Shaping a nanobody against a HicB family antitoxin

A tryptophan in a helix is the landmark of this site on a type II toxin-antitoxin system HicB family antitoxin from Bacillota. Around it lie small helical residues, two glutamates, a loop and neighbouring strands. The binder is a nanobody of 124 residues. All structures and binding effects here are computed, and none has been checked by experiment.

Target sequence: MKTLNDYMKMAYRMEIVEDKEEGGYVVSYPDLPGCITCGETIEAAVANAVDAKKAWIEAALEEEIEIHEPDNLEEDSGPFKLRIPRSLHR

Starting nanobody: QVQLVESGGGLVQAGGSLRLSCAASERTSSIINMGWFRQAPGKEREFVAAITWNGGNTDYADSVKGRFTISRDNNKNTISLQMNSLKPEDTAVYYCAANERAGPLGSVKGVDHWGQGTQVTVSS

Backbone model:
Amino acid sequence: MKTLNDYMKMAYRMEIVEDKEEGGYVVSYPDLPGCITCGETIEAAVANAVDAKKAWIEAALEEEIEIHEPDNLEEDSGPFKLRIPRSLHR
Amino acid sequence: QVQLVESGGGLVQAGGSLRLSCAASERTSSIINMGWFRQAPGKEREFVAAITWNGGNTDYADSVKGRFTISRDNNKNTISLQMNSLKPEDTAVYYCAANERAGPLGSVKGVDHWGQGTQVTVSS
């Protein structure tokens, strides 16, 4: 049985999208349905997303709701494995 | 204060269809997902369907998969539930639900706002 700390160590992808209609940025975790938040800046949105991940997992464990594990990027047998994103992606 | 207003409930024969709608009474950017729960007489409130604010994720109870479709309307504050191939066991009060905090889409304890409910009755 996995704990909150176990899941927090897993590499769940974030998707960050600018919200041109309302302003700011929306961050979601594709593998954690309903784990979505926002912020006025990218920095705020990402900080809120880390908190949202923790809250989501805590709720799922308490209510015994299935927690999907992230894609296994290290199991890719393809030609290239890239650690993305690096903060200075140039 | 957010109020959720359901519409579209009613009486329909088995095999029929209904479309439920739910609108937030005021626009707020704090709602991150919305959905539907239902409660039949003598039973606990159960999850039916949910959709994230951005429309990117949906989830359904196993009992309604393939028959019900949740969607968001143009206003983003309104969701709909298309219910096809209705069965008598779908008879219940259907409640709109909204969450302001991140949480699993089917979580009852995580619901921040409930509607007053709309009755759906499916006759044989």

Numbering runs sequentially along each chain, without an antibody scheme, and every mutation is in the binder. At the start, the binder's Ile32 in CDR1 and Trp53 and Asn54 in CDR2 rest against the target's strand residue Ile36. CDR3 runs past the target's Gly34 and Trp56 to Glu63. This design is the current lead until a variant surpasses it.

How do Arg27 to Lys, Asn54 to Met and Leu105 to Phe change affinity for the target? They probably lower it greatly. Asn54 lies against the target's Ile36 and Leu105 against its Pro33 and Gly34, while Arg27 makes no lasting contact. The variant cannot be placed reliably. Larger side chains may crowd the interface, but no one mutation can be blamed.

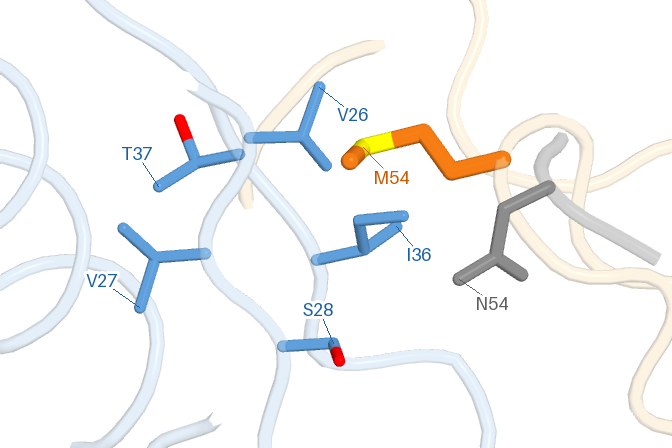
Asn54 to Met, overlaid on the earlier pose near the target's Val26 and Ile36, with the old side chain gray, the new one orange and target residues blue. Dashes in these pictures mark polar contacts in a single prediction; the text goes by what most predictions agree on, which may be fewer bonds.

Do Ser107 to Leu, Val108 to Pro and Gly110 to Arg, all in CDR3, strengthen the binder's hold? No, predicted binding gets weaker, and the binding position becomes uncertain. Ser107 hydrogen bonds to the target's Glu63, which the other two only graze. Leucine has no hydroxyl to offer and proline restricts the backbone, so either could unsettle this stretch.

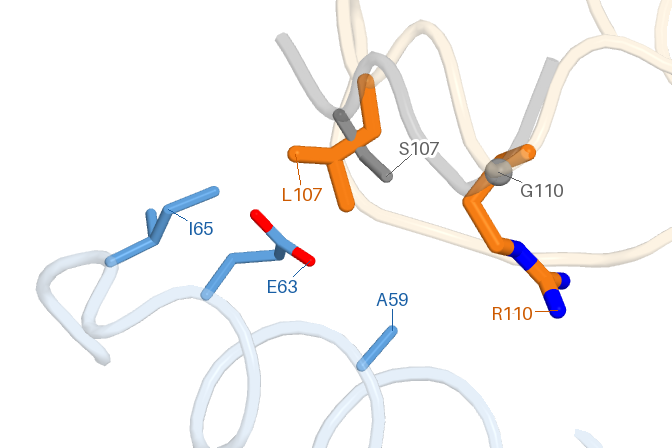
Ser107 to Leu and Gly110 to Arg, with the target's Ala59, Glu63 and Ile65.

If you try Thr52 to Asn, Trp53 to Arg and Ala102 to Asp, what would you anticipate? A steep decline is predicted, with no dependable pose. Thr52 brushes the target's Gly34, Trp53 covers its Val26 and Ile36, and Ala102 fits against its Cys35 and Ala52. Putting charges against these largely nonpolar patches is a plausible cause.

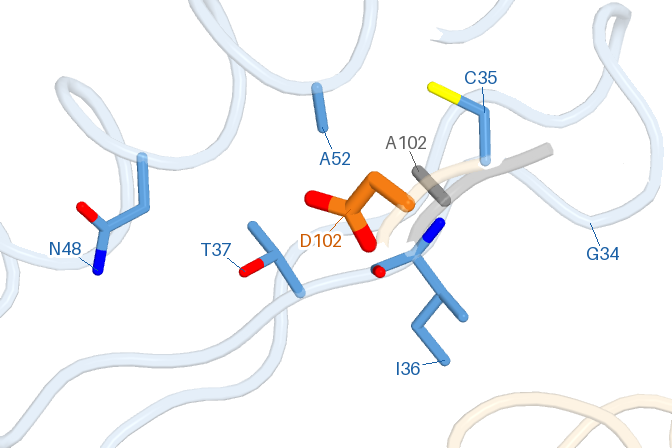
Ala102 to Asp, overlaid on the earlier pose near the target's Cys35, Ile36 and Ala52.

Is Thr52 to Ile, in CDR2, a help, a hindrance or neither? Neither, really, in the prediction, so it is not kept. Isoleucine still skims the target's Gly34 and adds a faint touch on Ile36, while the binder's Trp53 loses its packing on the target's Val26. Extra hydrophobic surface seems to buy little here.

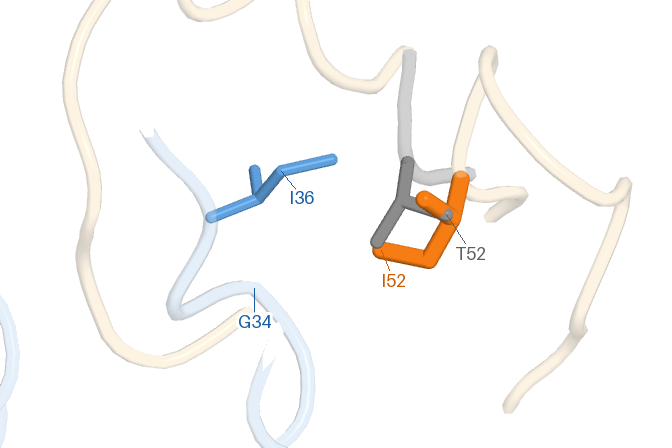
Thr52 to Ile, beside the target's Gly34 and Ile36.

What do Asn33 to Lys, Asn57 to Phe and Gly103 to Pro do to complex formation? It is predicted to be disfavoured. The backbone of Gly103 hydrogen bonds to the target's Gly34 backbone and to Trp56. Proline, which lacks an amide hydrogen, keeps neither bond, and that probably contributes. In the shifted pose, Lys33 grazes the target's Ile36 and Phe57 takes over from Trp53 against its Val26, while Ala102 leaves its Ala52.

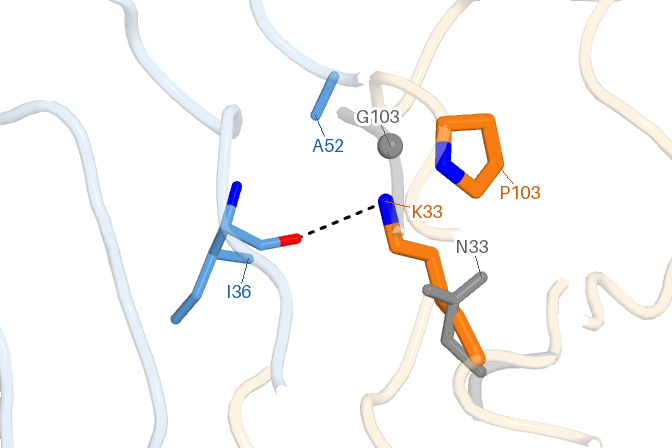
Gly103 to Pro and Asn33 to Lys, with the old binder overlaid on the new pose near the target's Ile36 and Ala52.

How does Pro104 to Arg, in CDR3, affect affinity? It probably lowers it sharply, and no trustworthy pose remains. The proline nestles among the target's Trp56, Ala60 and Ile65. A compact, rigid ring suits that hydrophobic hollow, whereas a long, charged arginine likely fits poorly and leaves the loop floppier.

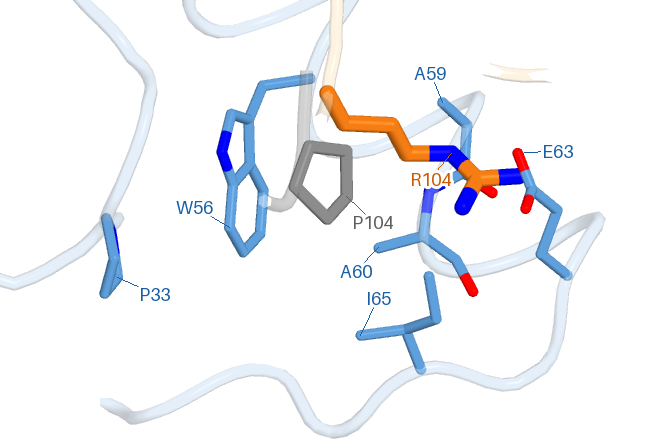
Pro104 to Arg, overlaid on the earlier pose among the target's Trp56, Ala60 and Ile65.

Does Leu105 to Val tighten the binder's grip? No, modelled binding weakens. Leucine lies across the target's Pro33 and Gly34. Valine keeps Pro33 and even gains a backbone hydrogen bond to it, but no longer packs against Gly34. The longer side chain apparently covers this loop better, and an added hydrogen bond is no guarantee of a gain.

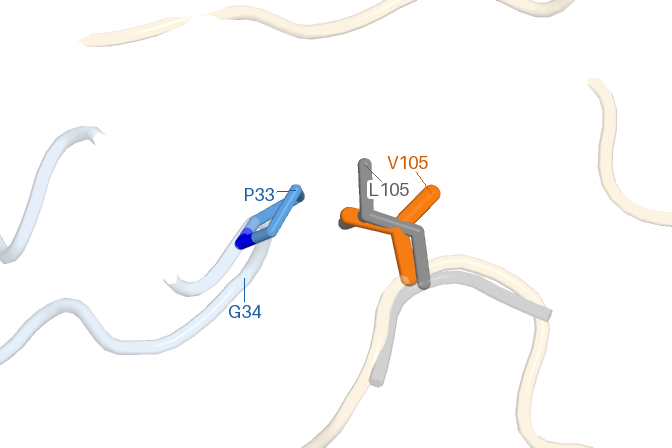
Leu105 to Val, against the target's Pro33 and Gly34.

What would you expect from Asn33 to Ile, Asn57 to Gln and Gly103 to Ala? An improvement is predicted, and this variant becomes the current lead. Both asparagines make only glancing contact. Now Ile33 sits against the target's Gly34, and the longer Gln57 hydrogen bonds to that glycine's backbone. Ala103 preserves both of the hydrogen bonds that Gly103 made. The trio seems to enclose the target's loop more fully, though their separate shares are unknown.

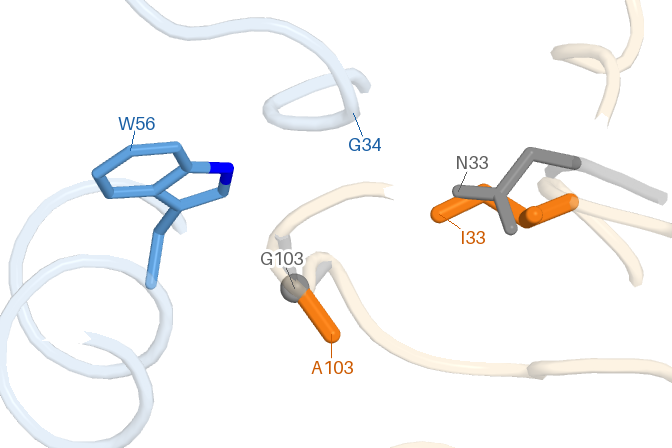
Gly103 to Ala and Asn33 to Ile, with the target's Gly34 and Trp56.

What is your verdict on Gln57 to Met, Pro104 to Trp and Ser107 to Asn? They are a major hindrance in the prediction, leaving the complex poorly defined. Methionine cannot reproduce Gln57's hydrogen bond to the target's Gly34, and asparagine alters the group that bonds to its Glu63. Tryptophan may also be too large for the proline's place beside the target's Trp56.

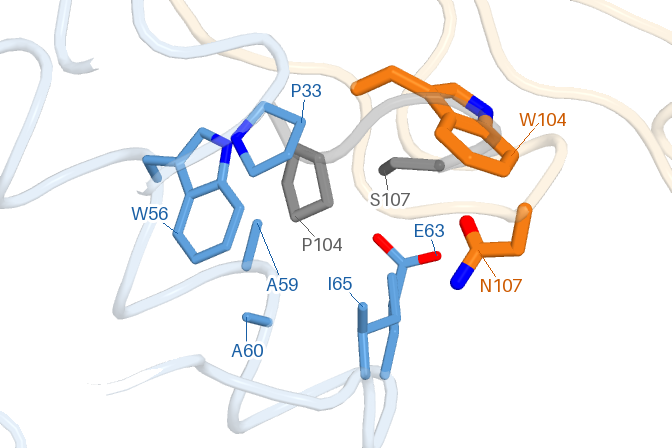
Pro104 to Trp and Ser107 to Asn, overlaid on the earlier pose near the target's Trp56, Glu63 and Ile65.

How does complex formation respond to Ile32 to Arg, Pro104 to Leu and Ser107 to Leu? It is predicted to be strongly disfavoured, without a credible pose. Arginine puts a charge where Ile32 meets the target's Ile36, and Leu107 gives up the hydroxyl that bonds to its Glu63. Leu104 stays hydrophobic but lacks the ring's rigidity. Any of these could matter.

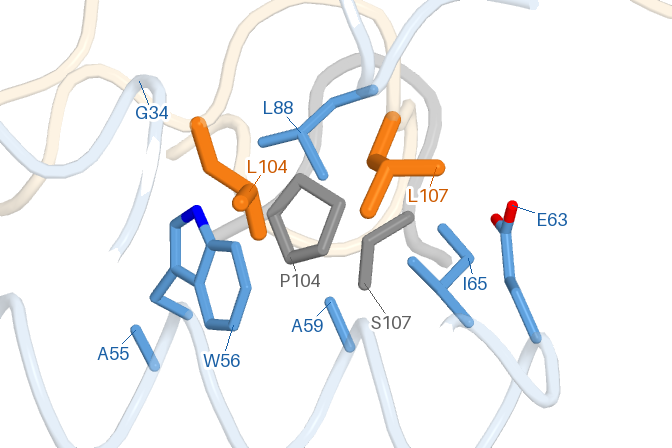
Pro104 to Leu and Ser107 to Leu, near the target's Trp56, Ala59, Glu63 and Ile65.

What happens to affinity with Thr52 to Arg, Gln57 to Leu and Pro104 to Glu? It probably falls a long way, and the binder finds no convincing placement. Arg52 adds bulk near the target's Gly34, Leu57 cannot make glutamine's hydrogen bond there, and Glu104 brings a charge to the hollow by its Trp56. The causes are entangled, but the result fits a preference for proline at binder position 104.

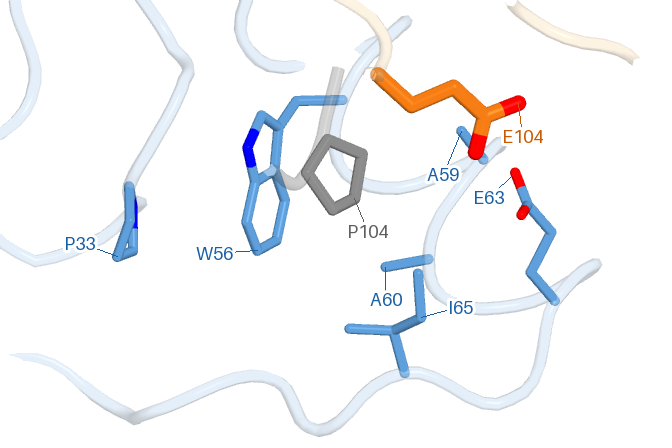
Pro104 to Glu, overlaid on the earlier pose near the target's Trp56, Ala60 and Glu63.

Do Trp53 to Phe, Gly106 to Ser and Ser107 to Ala strengthen binding? Yes, in the prediction they do, and this variant is now the current lead. The contacts hardly explain it. Phe53 lacks the tryptophan's steady packing on the target's Val26 and Ile36, and Ala107 drops the hydrogen bond to its Glu63. Ser106 and Ala107 only lightly touch the target's Glu63 and Ile65. Evidently neither the tryptophan nor the hydroxyl at 107 is indispensable.

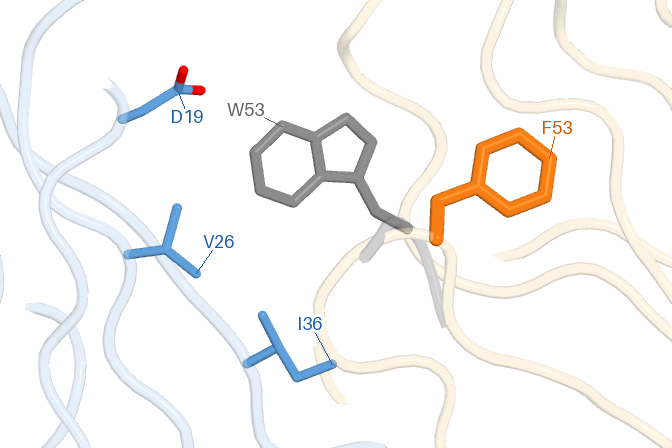
Trp53 to Phe, with the target's Asp19, Val26 and Ile36.

If you turn Ser106 back to Gly, what outcome would you anticipate? A predicted decline, so the serine stays. Its light contacts with the target's Glu63 and Ile65 vanish, although the binder's Leu105 gains a backbone hydrogen bond to the target's Pro33. This reversal isolates a contribution from Ser106, perhaps because serine steadies CDR3 better than flexible glycine.

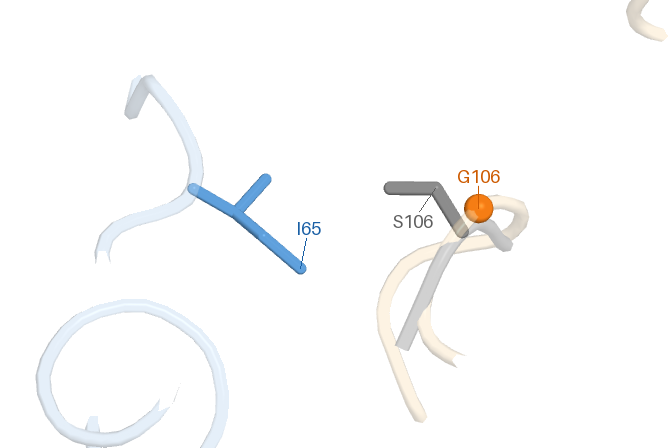
Ser106 to Gly, beside the target's Ile65.

Would you call Val108 to Ile a help, a hindrance or neither? A help, by prediction, and it joins the current lead. By now the backbone at this CDR3 position hydrogen bonds to the target's Glu63, and it does so with either residue. The contacts therefore leave the gain unexplained, though the larger side chain might support the loop's shape.

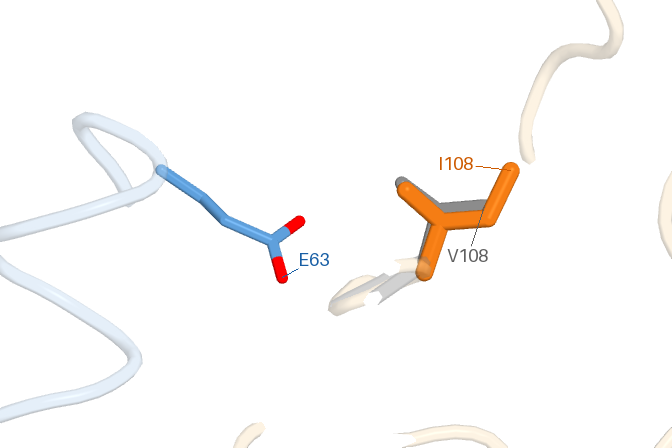
Val108 to Ile, next to the target's Glu63.

What do you foresee for complex formation with Gly56 to Ser, Asn99 to Thr and Lys109 to Gly? It is predicted to be disfavoured. Lys109 lies along the target's Glu62 and Glu63 and forms a salt bridge with Glu62. Glycine keeps only the backbone hydrogen bond to Glu63, so the lost charge and packing are likely contributors. The binder's Ser56 just reaches the target's Ile36, and position 99 stays out of steady contact. Elsewhere in the binder, Phe53 and Leu105 gain packing while Ile32, Gln57 and Pro104 lose some.

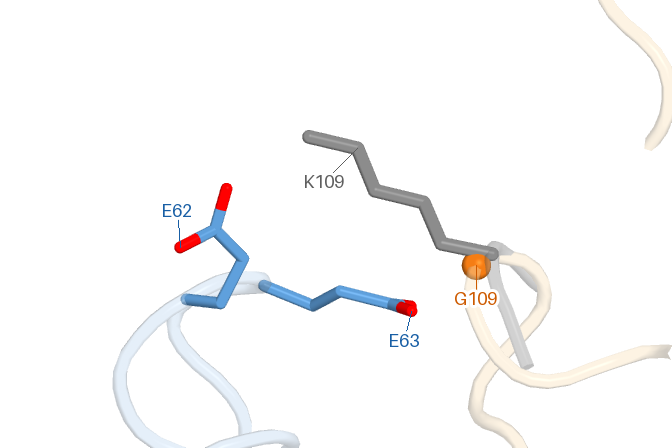
Lys109 to Gly, with the target's Glu62 and Glu63.

How do Thr52 to Ser, Ala103 to Leu and Leu105 to Asn change affinity? They probably lower it greatly. Thr52 now packs against the target's Ile36, which serine only skims. Leu103 retains the hydrogen bond to the target's Trp56 but loses the one to Gly34, suggesting that bulk displaces the backbone. Asn105 still meets the target's Pro33, with a more polar surface. The binder's Gly110 gains a hydrogen bond to the target's Glu63, but Lys109 loses its salt bridge, and Gln57 and Pro104 lose some packing.

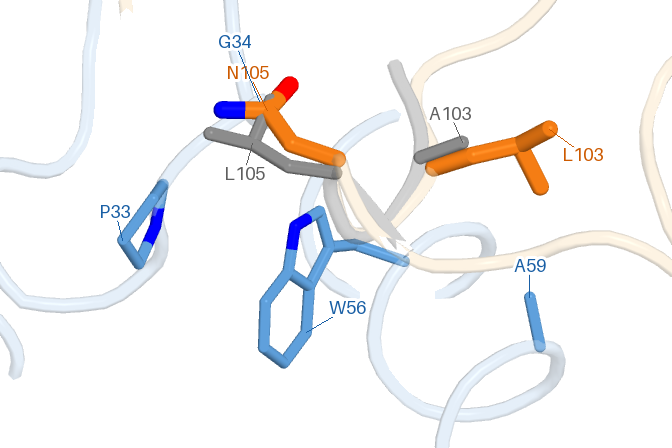
Ala103 to Leu and Leu105 to Asn, near the target's Pro33, Gly34 and Trp56.

Do Arg27 to Pro, Ala102 to Gly and Ile108 to Ala strengthen the hold on the target? No, predicted binding gets much weaker and the pose moves. Without its methyl group, position 102 trades packing on the target's Cys35 and Ala52 for scattered light contacts. Ala108 loses the backbone hydrogen bond to the target's Glu63, Pro27 loses a faint touch on its Glu22, and Ile32 comes away from its Ile36. Trimming CDR3 may loosen its fit, though the proline could also contribute.

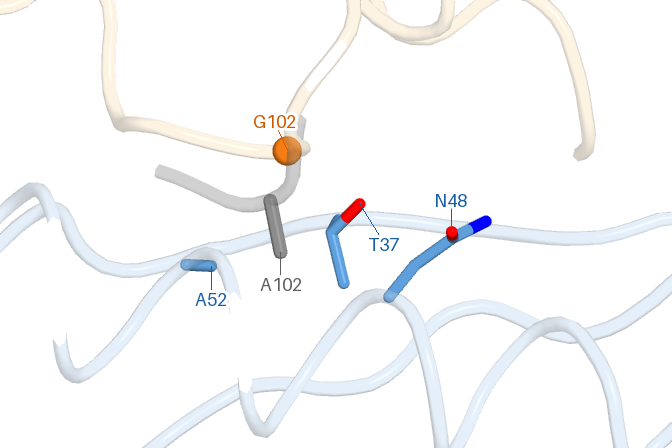
Ala102 to Gly, with the old binder overlaid on the new pose near the target's Thr37, Asn48 and Ala52.

The best design overall carries Asn33 to Ile, Trp53 to Phe, Asn57 to Gln, Gly103 to Ala, Gly106 to Ser, Ser107 to Ala and Val108 to Ile. It is predicted to bind far better than the starting nanobody, with a confidently modelled interface.

Final nanobody: QVQLVESGGGLVQAGGSLRLSCAASERTSSIIIMGWFRQAPGKEREFVAAITFNGGQTDYADSVKGRFTISRDNNKNTISLQMNSLKPEDTAVYYCAANERAAPLSAIKGVDHWGQGTQVTVSS

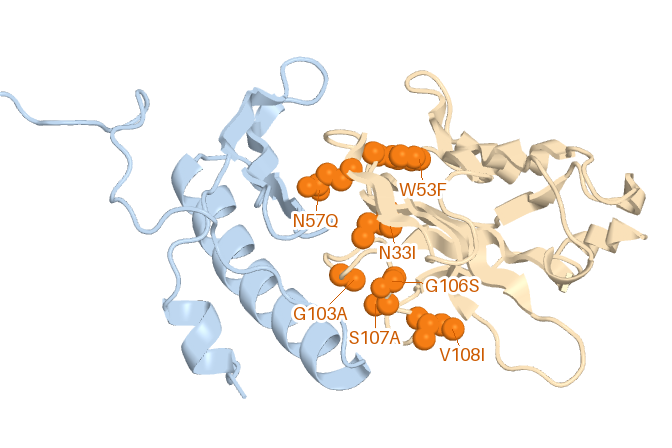
The whole final complex, with the target pale blue, the binder pale orange and the side chains that differ from the start as orange spheres.

The predictions favor a compact CDR3 core: Ala102 against the target's Cys35 and Ala52, a small Ala103 whose backbone bonds to its Gly34 and Trp56, and Pro104 among its Trp56, Ala59, Ala60 and Ile65. Further along the binder, they favor leucine over valine at 105 against the target's Pro33, serine over glycine at 106, and isoleucine over valine at 108. The positive Lys109 complements the target's Glu62 and Glu63.

From the other loops, the favored design sets Ile32, Thr52 and Asn54 against the target's Ile36, and Ile33 against its Gly34. Gln57 supplies an amide that bonds to the backbone of the target's Pro30 and Gly34. The predictions argue against replacing Pro104 and, less directly because those mutations come in groups, against proline or bulk at 103, charges on the nonpolar patches and removal of the lysine at 109.